# Designing a minibinder against ribosomal protein uL10

The target is large ribosomal subunit protein uL10 from Bacteria candidate phyla.

Target sequence: MGNPKKLELKKETVKTIAQKLKDAKGIYLSDFKGMTVEQVNELRRTFDKEKIEYKVIKNSILYFAFKEVFPNENIDIALKGNTSVAFSYDDSVIPAKKIKEFFKKYKNPKAKIAIVDGKLFDQKSVDKLAEIPSKEELLANLVGSIQAPIYNFVWALNGIISEFVYTVEAIKQKKENNQ

Starting binder: DKEIEKLLKKHQKKNQKLVKEAEKDPDAAKEVALKMMDNNQELMIRLLIIGPKGEKIFDKMVKSYKKLLKELKKELS

Co-folded model of the target and the binder:
Amino acid sequence: MGNPKKLELKKETVKTIAQKLKDAKGIYLSDFKGMTVEQVNELRRTFDKEKIEYKVIKNSILYFAFKEVFPNENIDIALKGNTSVAFSYDDSVIPAKKIKEFFKKYKNPKAKIAIVDGKLFDQKSVDKLAEIPSKEELLANLVGSIQAPIYNFVWALNGIISEFVYTVEAIKQKKENNQ
Amino acid sequence: DKEIEKLLKKHQKKNQKLVKEAEKDPDAAKEVALKMMDNNQELMIRLLIIGPKGEKIFDKMVKSYKKLLKELKKELS
């Protein structure tokens, strides 16, 4: 059997990681195999700017922490090989965007899964999360107090959801009329 | 279909309230835009959770929002 102090430290680490899983708005598991130390440090610095905590965590610790917090989600496929975890406390989709940018540049890391809104997203779905337009893109364009274009943008944003509401209502009405 | 309709209408109402804030106070337009982006993000995540039908709407929404952001960049240049 293992060293008793090692076992107790492992249990404390599991508890700490479990609390981070509960607190985070988005959790991203990635394979960082093939990344240089410099690349990992660059990714960590990028995440730090966005309130994203990036850690390499042993798969055994992740297994038990996830079982405690998300007992109905099976993450076993993500627990193969080297696993790093991004905990996003402020924005649930920014890690997906940063991982995608890094993969384009360095061919690593590879996203494995994400947990967002308590729901597991596979690798394909993580790529879709990265497609959600971000506040970062809007903030990068906001310089000074240029209100007229931003006001028109507000109105147009409102129109996008309304358009889809009307489309869904129109399709529903056609189905009801044809029955 | 009814789940998607309810979800769209819920987020539509949130955006309509936010637009009214910007109408009353044009100086708040930047803050309102940011809040609306948060609301839209929540909607898009929920569309993916619903499944294939939600995903179709998600894909179309991505195109619409990207086009709108490109137009904003031109207006601010």

Every structure here, and every gain, loss or tie, is a computational estimate rather than a measurement.

## L34I

How would binding shift if the binder took on L34I?

Prediction: It would probably weaken. In the binder's second helix, L34 rests against the target's K135, L138 and L139, while isoleucine reaches only L139. Branching closer to the backbone seems to suit this patch less well, so leucine stays.

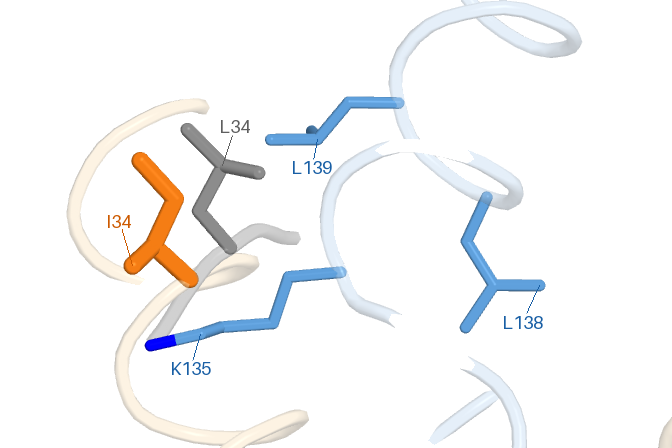
L34I beside target K135, L138 and L139, with the old side chain gray, the new one orange and target residues blue. Throughout, dashed lines are the polar contacts of just the one model drawn; a bond that most other predictions lack is treated as absent in the text.

## Q12N/A22R/D38Q

If Q12N/A22R/D38Q went in, would the complex be more or less stable?

Prediction: Less stable. In the first helix, N12 keeps the hydrogen bond to target S162, and R22 still meets target Y151. In the second, neutral Q38 gives up the salt bridge to target K135. That is a plausible cost, though not separable from the other edits, and all three are dropped.

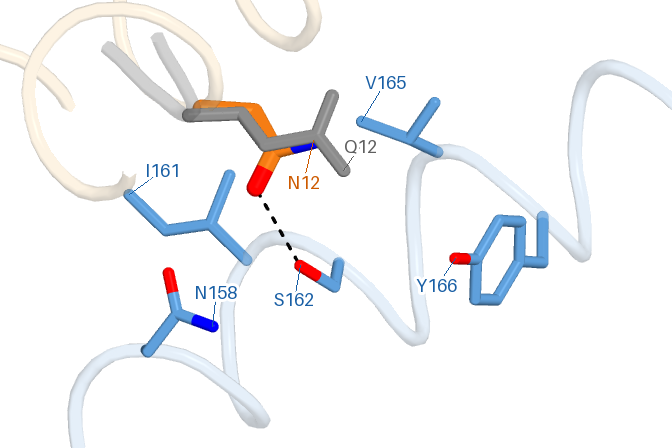
Q12N with target I161, S162 and V165.

## L68A

Would you expect L68A to destabilise the complex?

Prediction: No, it is likely stabilised. L68, in the third helix, touches the target's F153, A156, L157 and I160, and alanine keeps only F153. The contacts do not explain the gain, although leucine may have crowded the target helix. This becomes the best design so far.

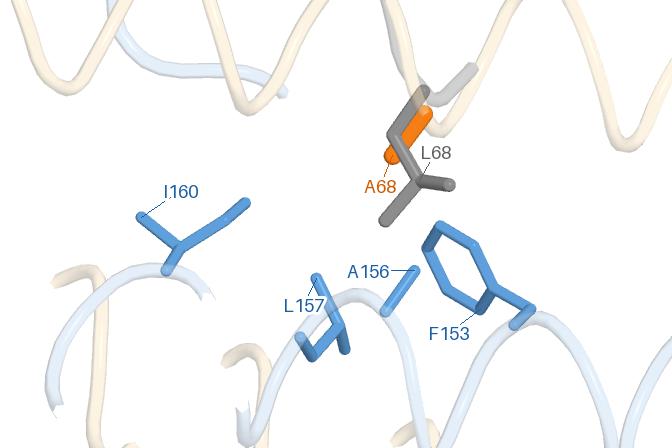
L68A with target F153, A156, L157 and I160.

## A29R

Is A29R worth making?

Prediction: Probably not, as binding is expected to fall. A29, early in the second helix, lies against target I150 and Y151. Arginine keeps only Y151, which binder A22 stops touching. A long, charged side chain may fit this largely nonpolar spot poorly, and alanine stays.

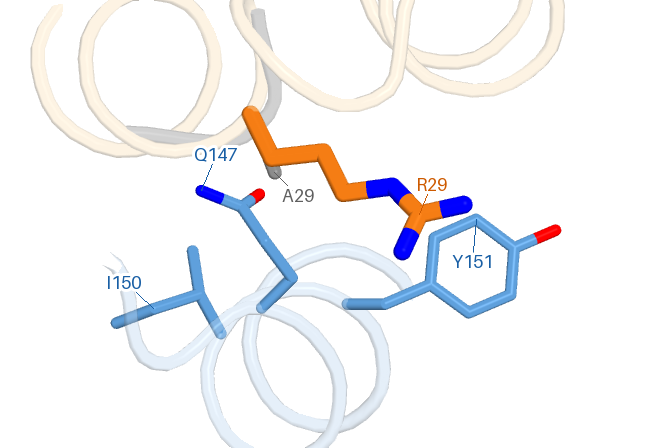
A29R with target Q147, I150 and Y151.

## I49A/I57L/D59E

Is I49A/I57L/D59E likely to make the binder stickier?

Prediction: Yes, likely stickier. A49, late in the second helix, still meets target K119 and F121. In the third helix, L57 only grazes target F164 and V168, while E59 keeps the salt bridge to K128 and no longer sits close to the like-charged E131. Less repulsion may help, but no edit can be credited alone. All three are carried forward.

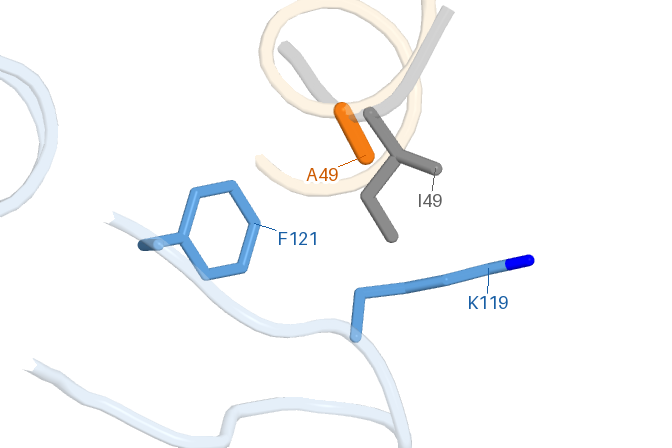
I49A with target K119 and F121.

## F58S

Would F58S count as an affinity-maturing change?

Prediction: Yes, modelled affinity rises. The third-helix F58 lies against target K128 and I132, whereas serine makes no lasting contact. Elsewhere, binder Q41 gains a hydrogen bond to the backbone of target P133, and binder I45 reaches target L129. Removing the ring may let the second helix settle closer. F58S joins the best design so far.

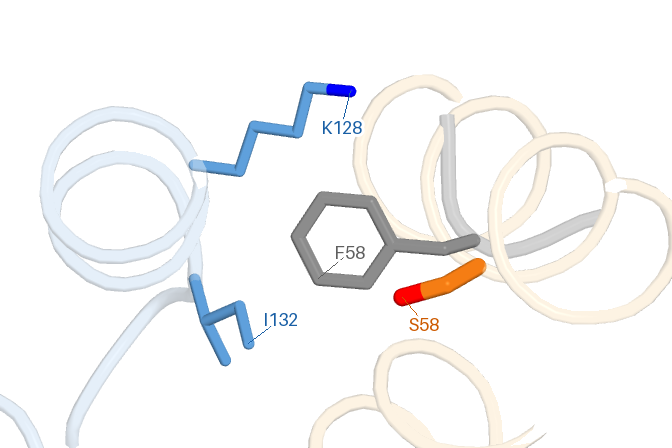
F58S with target K128 and I132.

## K9E/Q12L/E75P

What would happen to binding with K9E/Q12L/E75P?

Prediction: It would likely weaken sharply. K9E turns a salt bridge with target E169 into a meeting of like charges. L12 cannot hydrogen-bond to target S162, and P75, near the binder's C-terminus, loses target P149. Any of these could hurt, and none is kept.

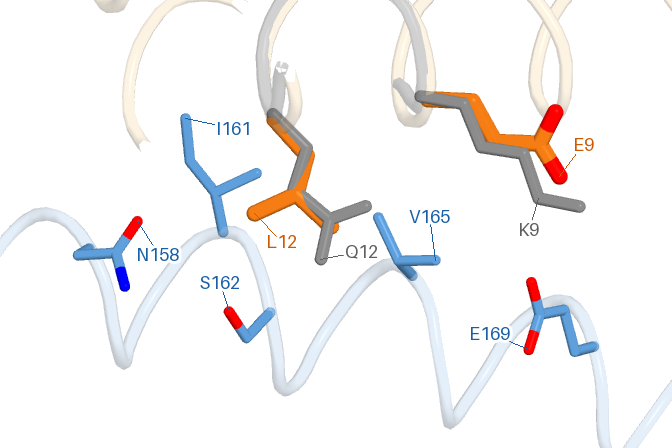
Q12L and K9E with target I161, S162, V165 and E169.

## S64K

With S64K, would the complex be more or less stable?

Prediction: About equally stable. The third-helix S64 touches target I160, and lysine adds F164 and a salt bridge to E163. The cost of ordering and partly dehydrating a flexible, charged side chain may cancel the benefit. The best design so far is unchanged.

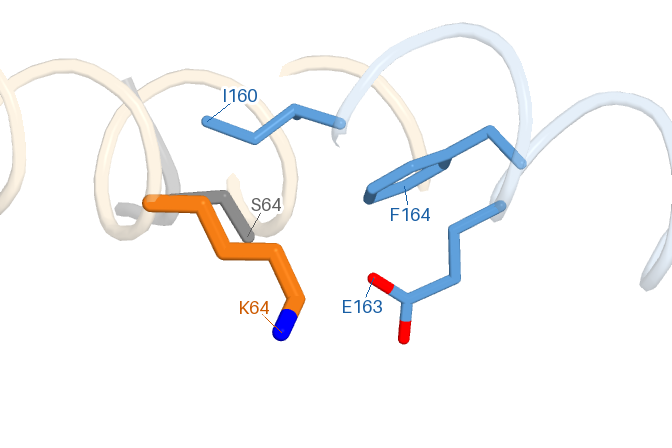
S64K with target I160, E163 and F164.

## E75P

Would you expect E75P alone to destabilise the complex?

Prediction: Yes, probably severely. Contact with target P149 disappears, and nearby binder L72 loses target L138. Proline lacks the backbone NH that a helix needs, so it may distort the end of the third helix. It could account for the earlier loss with K9E/Q12L, leaving their own effects unknown. E75 stays.

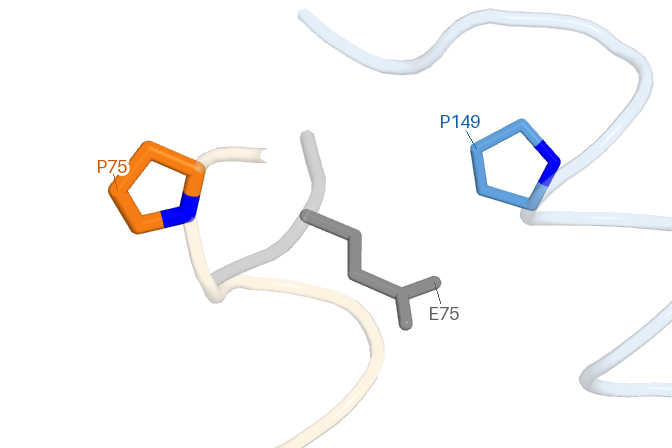
E75P with target P149.

## P26Y/Q41L/I45M

Is P26Y/Q41L/I45M worth trying in the second helix?

Prediction: Probably not, since a large drop in binding is expected. P26 only brushes target Q147, whereas tyrosine lies along S145, I146, Q147 and I150 and hydrogen-bonds to the G144 backbone. However, L41 loses the hydrogen bonds to target D91 and P133, and M45 loses V93 and F121. These losses may outweigh the new contacts, and the variant is set aside.

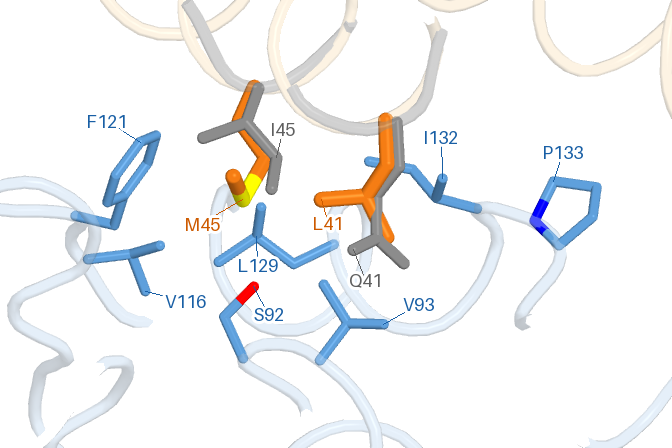
I45M and Q41L with target V93, V116, F121, I132 and P133.

## K60R/S64K/Y65V/L69I

Is K60R/S64K/Y65V/L69I, all in the third helix, likely to make the binder stickier?

Prediction: Yes, likely stickier. R60 keeps target F164, K64 again pairs with E163, and the smaller V65 retains P133 and L157. I69 trades target E137 for P133 while keeping L138 and F153. Binder M37 also gains target P133, S134 and L157, suggesting a snugger hydrophobic core. S64K was neutral alone, so the gain presumably needs at least one of the others. All four enter the best design so far.

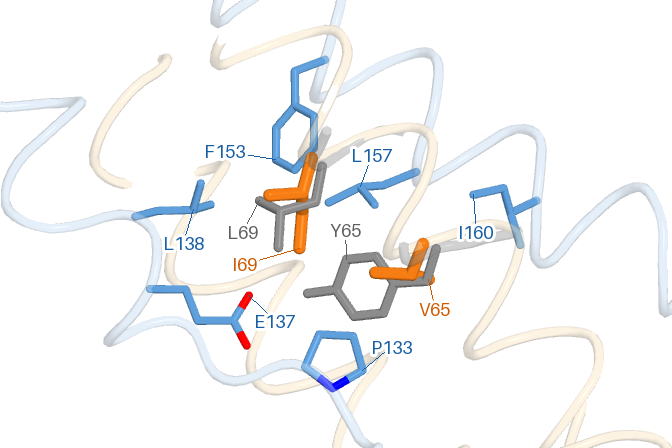
L69I and Y65V with target P133, L138, F153 and L157.

## D38R/Q41L/K64R/I69L

Would D38R/Q41L/K64R/I69L mature the binder's affinity?

Prediction: No, computed affinity erodes steeply. R38 puts a positive charge beside target K135, replacing a salt bridge, and L41 cannot hydrogen-bond to the P133 backbone. R64 keeps target E163 but loses F164, and L69 holds only F153. The blame cannot be apportioned, and all are discarded.

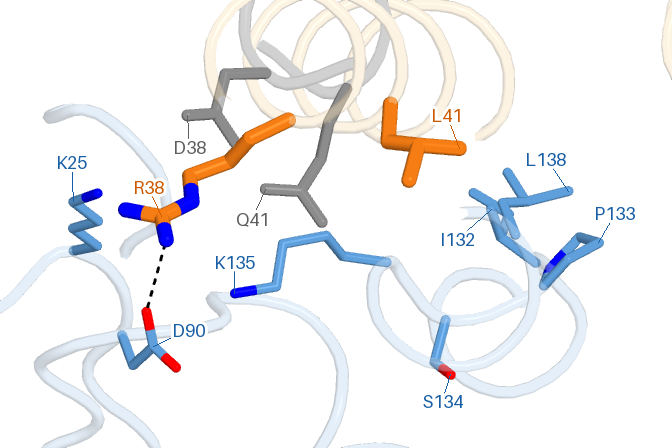
Q41L and D38R with target I132, P133 and K135.

## E23Y/R60I/I69F

How would binding respond to E23Y/R60I/I69F?

Prediction: It would likely weaken greatly. Beforehand, the first-helix E23 touches target W155, R60 touches F164, and I69 nestles among P133, L138 and F153. The variant cannot be placed reliably on the target, so its contacts are unknown. Crowding by F69 is only a guess. None of the edits is kept.

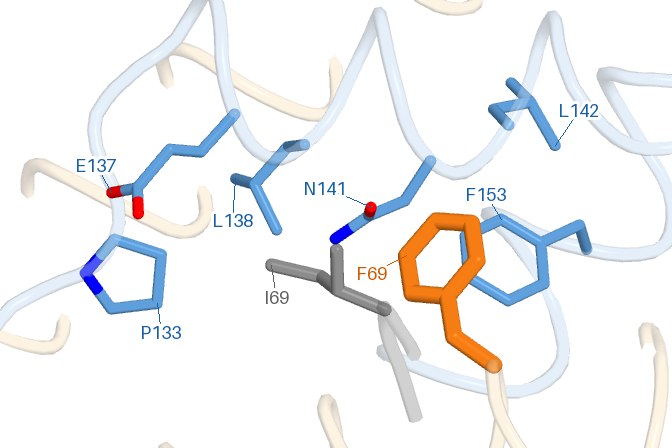
I69F with target P133, L138 and F153.

## Q41I

If Q41I went in, would the complex gain or lose stability?

Prediction: It would likely lose stability. Isoleucine keeps target I132 and adds S134, but cannot make glutamine's hydrogen bond to the P133 backbone. Binder M37 also loses target S134, K135 and F153. This loop appears to want a polar partner, consistent with both Q41L variants, so glutamine stays.

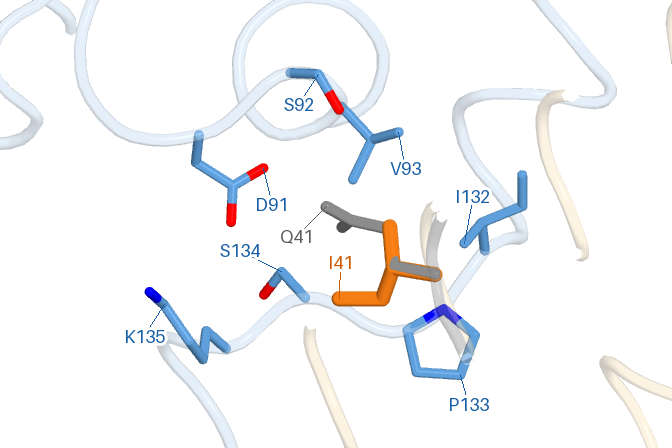
Q41I with target I132, P133 and S134.

## A29V

Would you expect A29V to destabilise the complex?

Prediction: No, stability likely stays about the same. Valine keeps target I150 and Y151 and adds Q147. Binder A22 loses Y151, as it does with A29R, so that loss alone probably does not explain arginine's penalty. Alanine is retained.

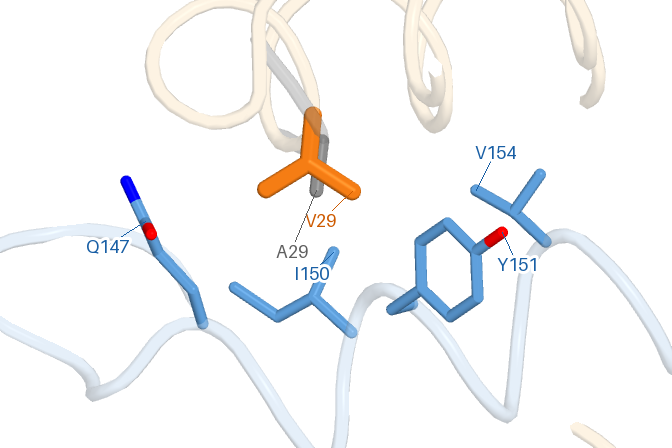
A29V with target Q147, I150 and Y151.

## A29S

Is A29S worth making?

Prediction: Not for binding, where little change is expected. Serine touches target I150 and Y151 just as alanine does. Compact side chains seem acceptable here, whether polar or not. The best design so far stands.

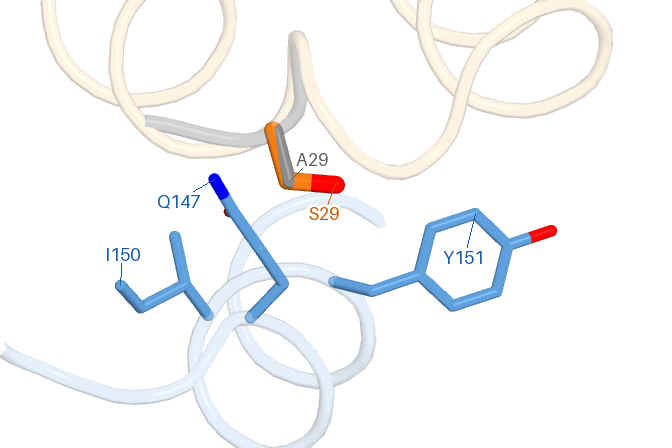
A29S with target Q147, I150 and Y151.

## E5R/I45P/I69L/L72H

Is E5R/I45P/I69L/L72H likely to make the binder stickier?

Prediction: No, likely far less sticky. In the first helix, R5 replaces a salt bridge to target K172 with a like-charge pairing. P45 loses target V93 and F121 and may kink the second helix. L69 keeps isoleucine's partners, while the more polar H72 loses target L138. No single cause is isolated, and the variant is dropped.

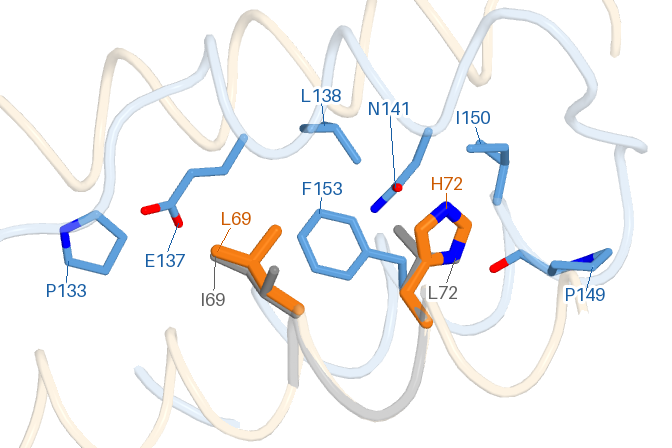
L72H and I69L with target P133, L138, P149, I150 and F153.

## A68S

Would A68S be considered an affinity-maturing change?

Prediction: No, modelled affinity stays roughly flat. Serine touches target F153 as alanine does. Together with L68A, this suggests that small size matters more than polarity here. Alanine stays.

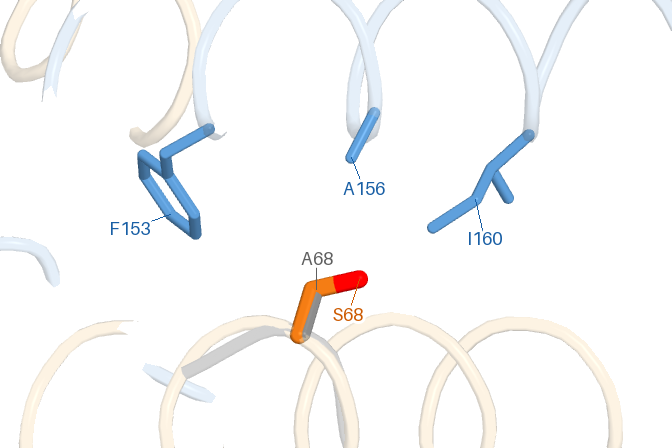
A68S with target F153, A156 and I160.

## The overall best design

The best design carries I49A/I57L/F58S/D59E/K60R/S64K/Y65V/L68A/L69I. It is predicted to bind far better than the starting binder, with a confidently modelled interface.

Final binder: DKEIEKLLKKHQKKNQKLVKEAEKDPDAAKEVALKMMDNNQELMIRLLAIGPKGEKLSERMVKKVKKAIKELKKELS

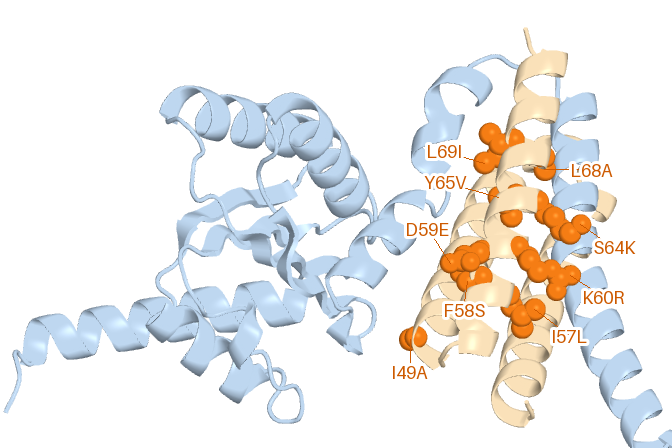
The final complex, with the target pale blue, the binder pale orange and side chains that differ from the start as orange spheres.

## What this target wants

The predictions favor a hydrophobic face covering the target helix from P149 to V168 and the neighboring P133 and L138. Binder L8, M36, M37, M61, V65, I69 and L72 supply much of it, while I45 and L48 cover target F121 and L129. Many of these are never varied, so their roles rest on modelled contacts.

Among positions edited singly, the predictions favor leucine over isoleucine at binder 34, small side chains at 29 and 68, and serine over phenylalanine at 58. They also favor glutamine at 41, where it can hydrogen-bond to the target's P133 backbone.

Around this core, the preferred designs keep binder Q12 bonded to target S162 and pair opposite charges: binder E5, K9, D38 and E59 with target K172, E169, K135 and K128, respectively. The support for these comes only from combined edits.

The predictions argue against arginine at 29, a hydrophobic residue at 41 and proline at 75 and, less directly, against proline at 45 and reversing those paired charges. Extra contacts are no guarantee of better predicted binding, and both single edits that improve it remove bulk.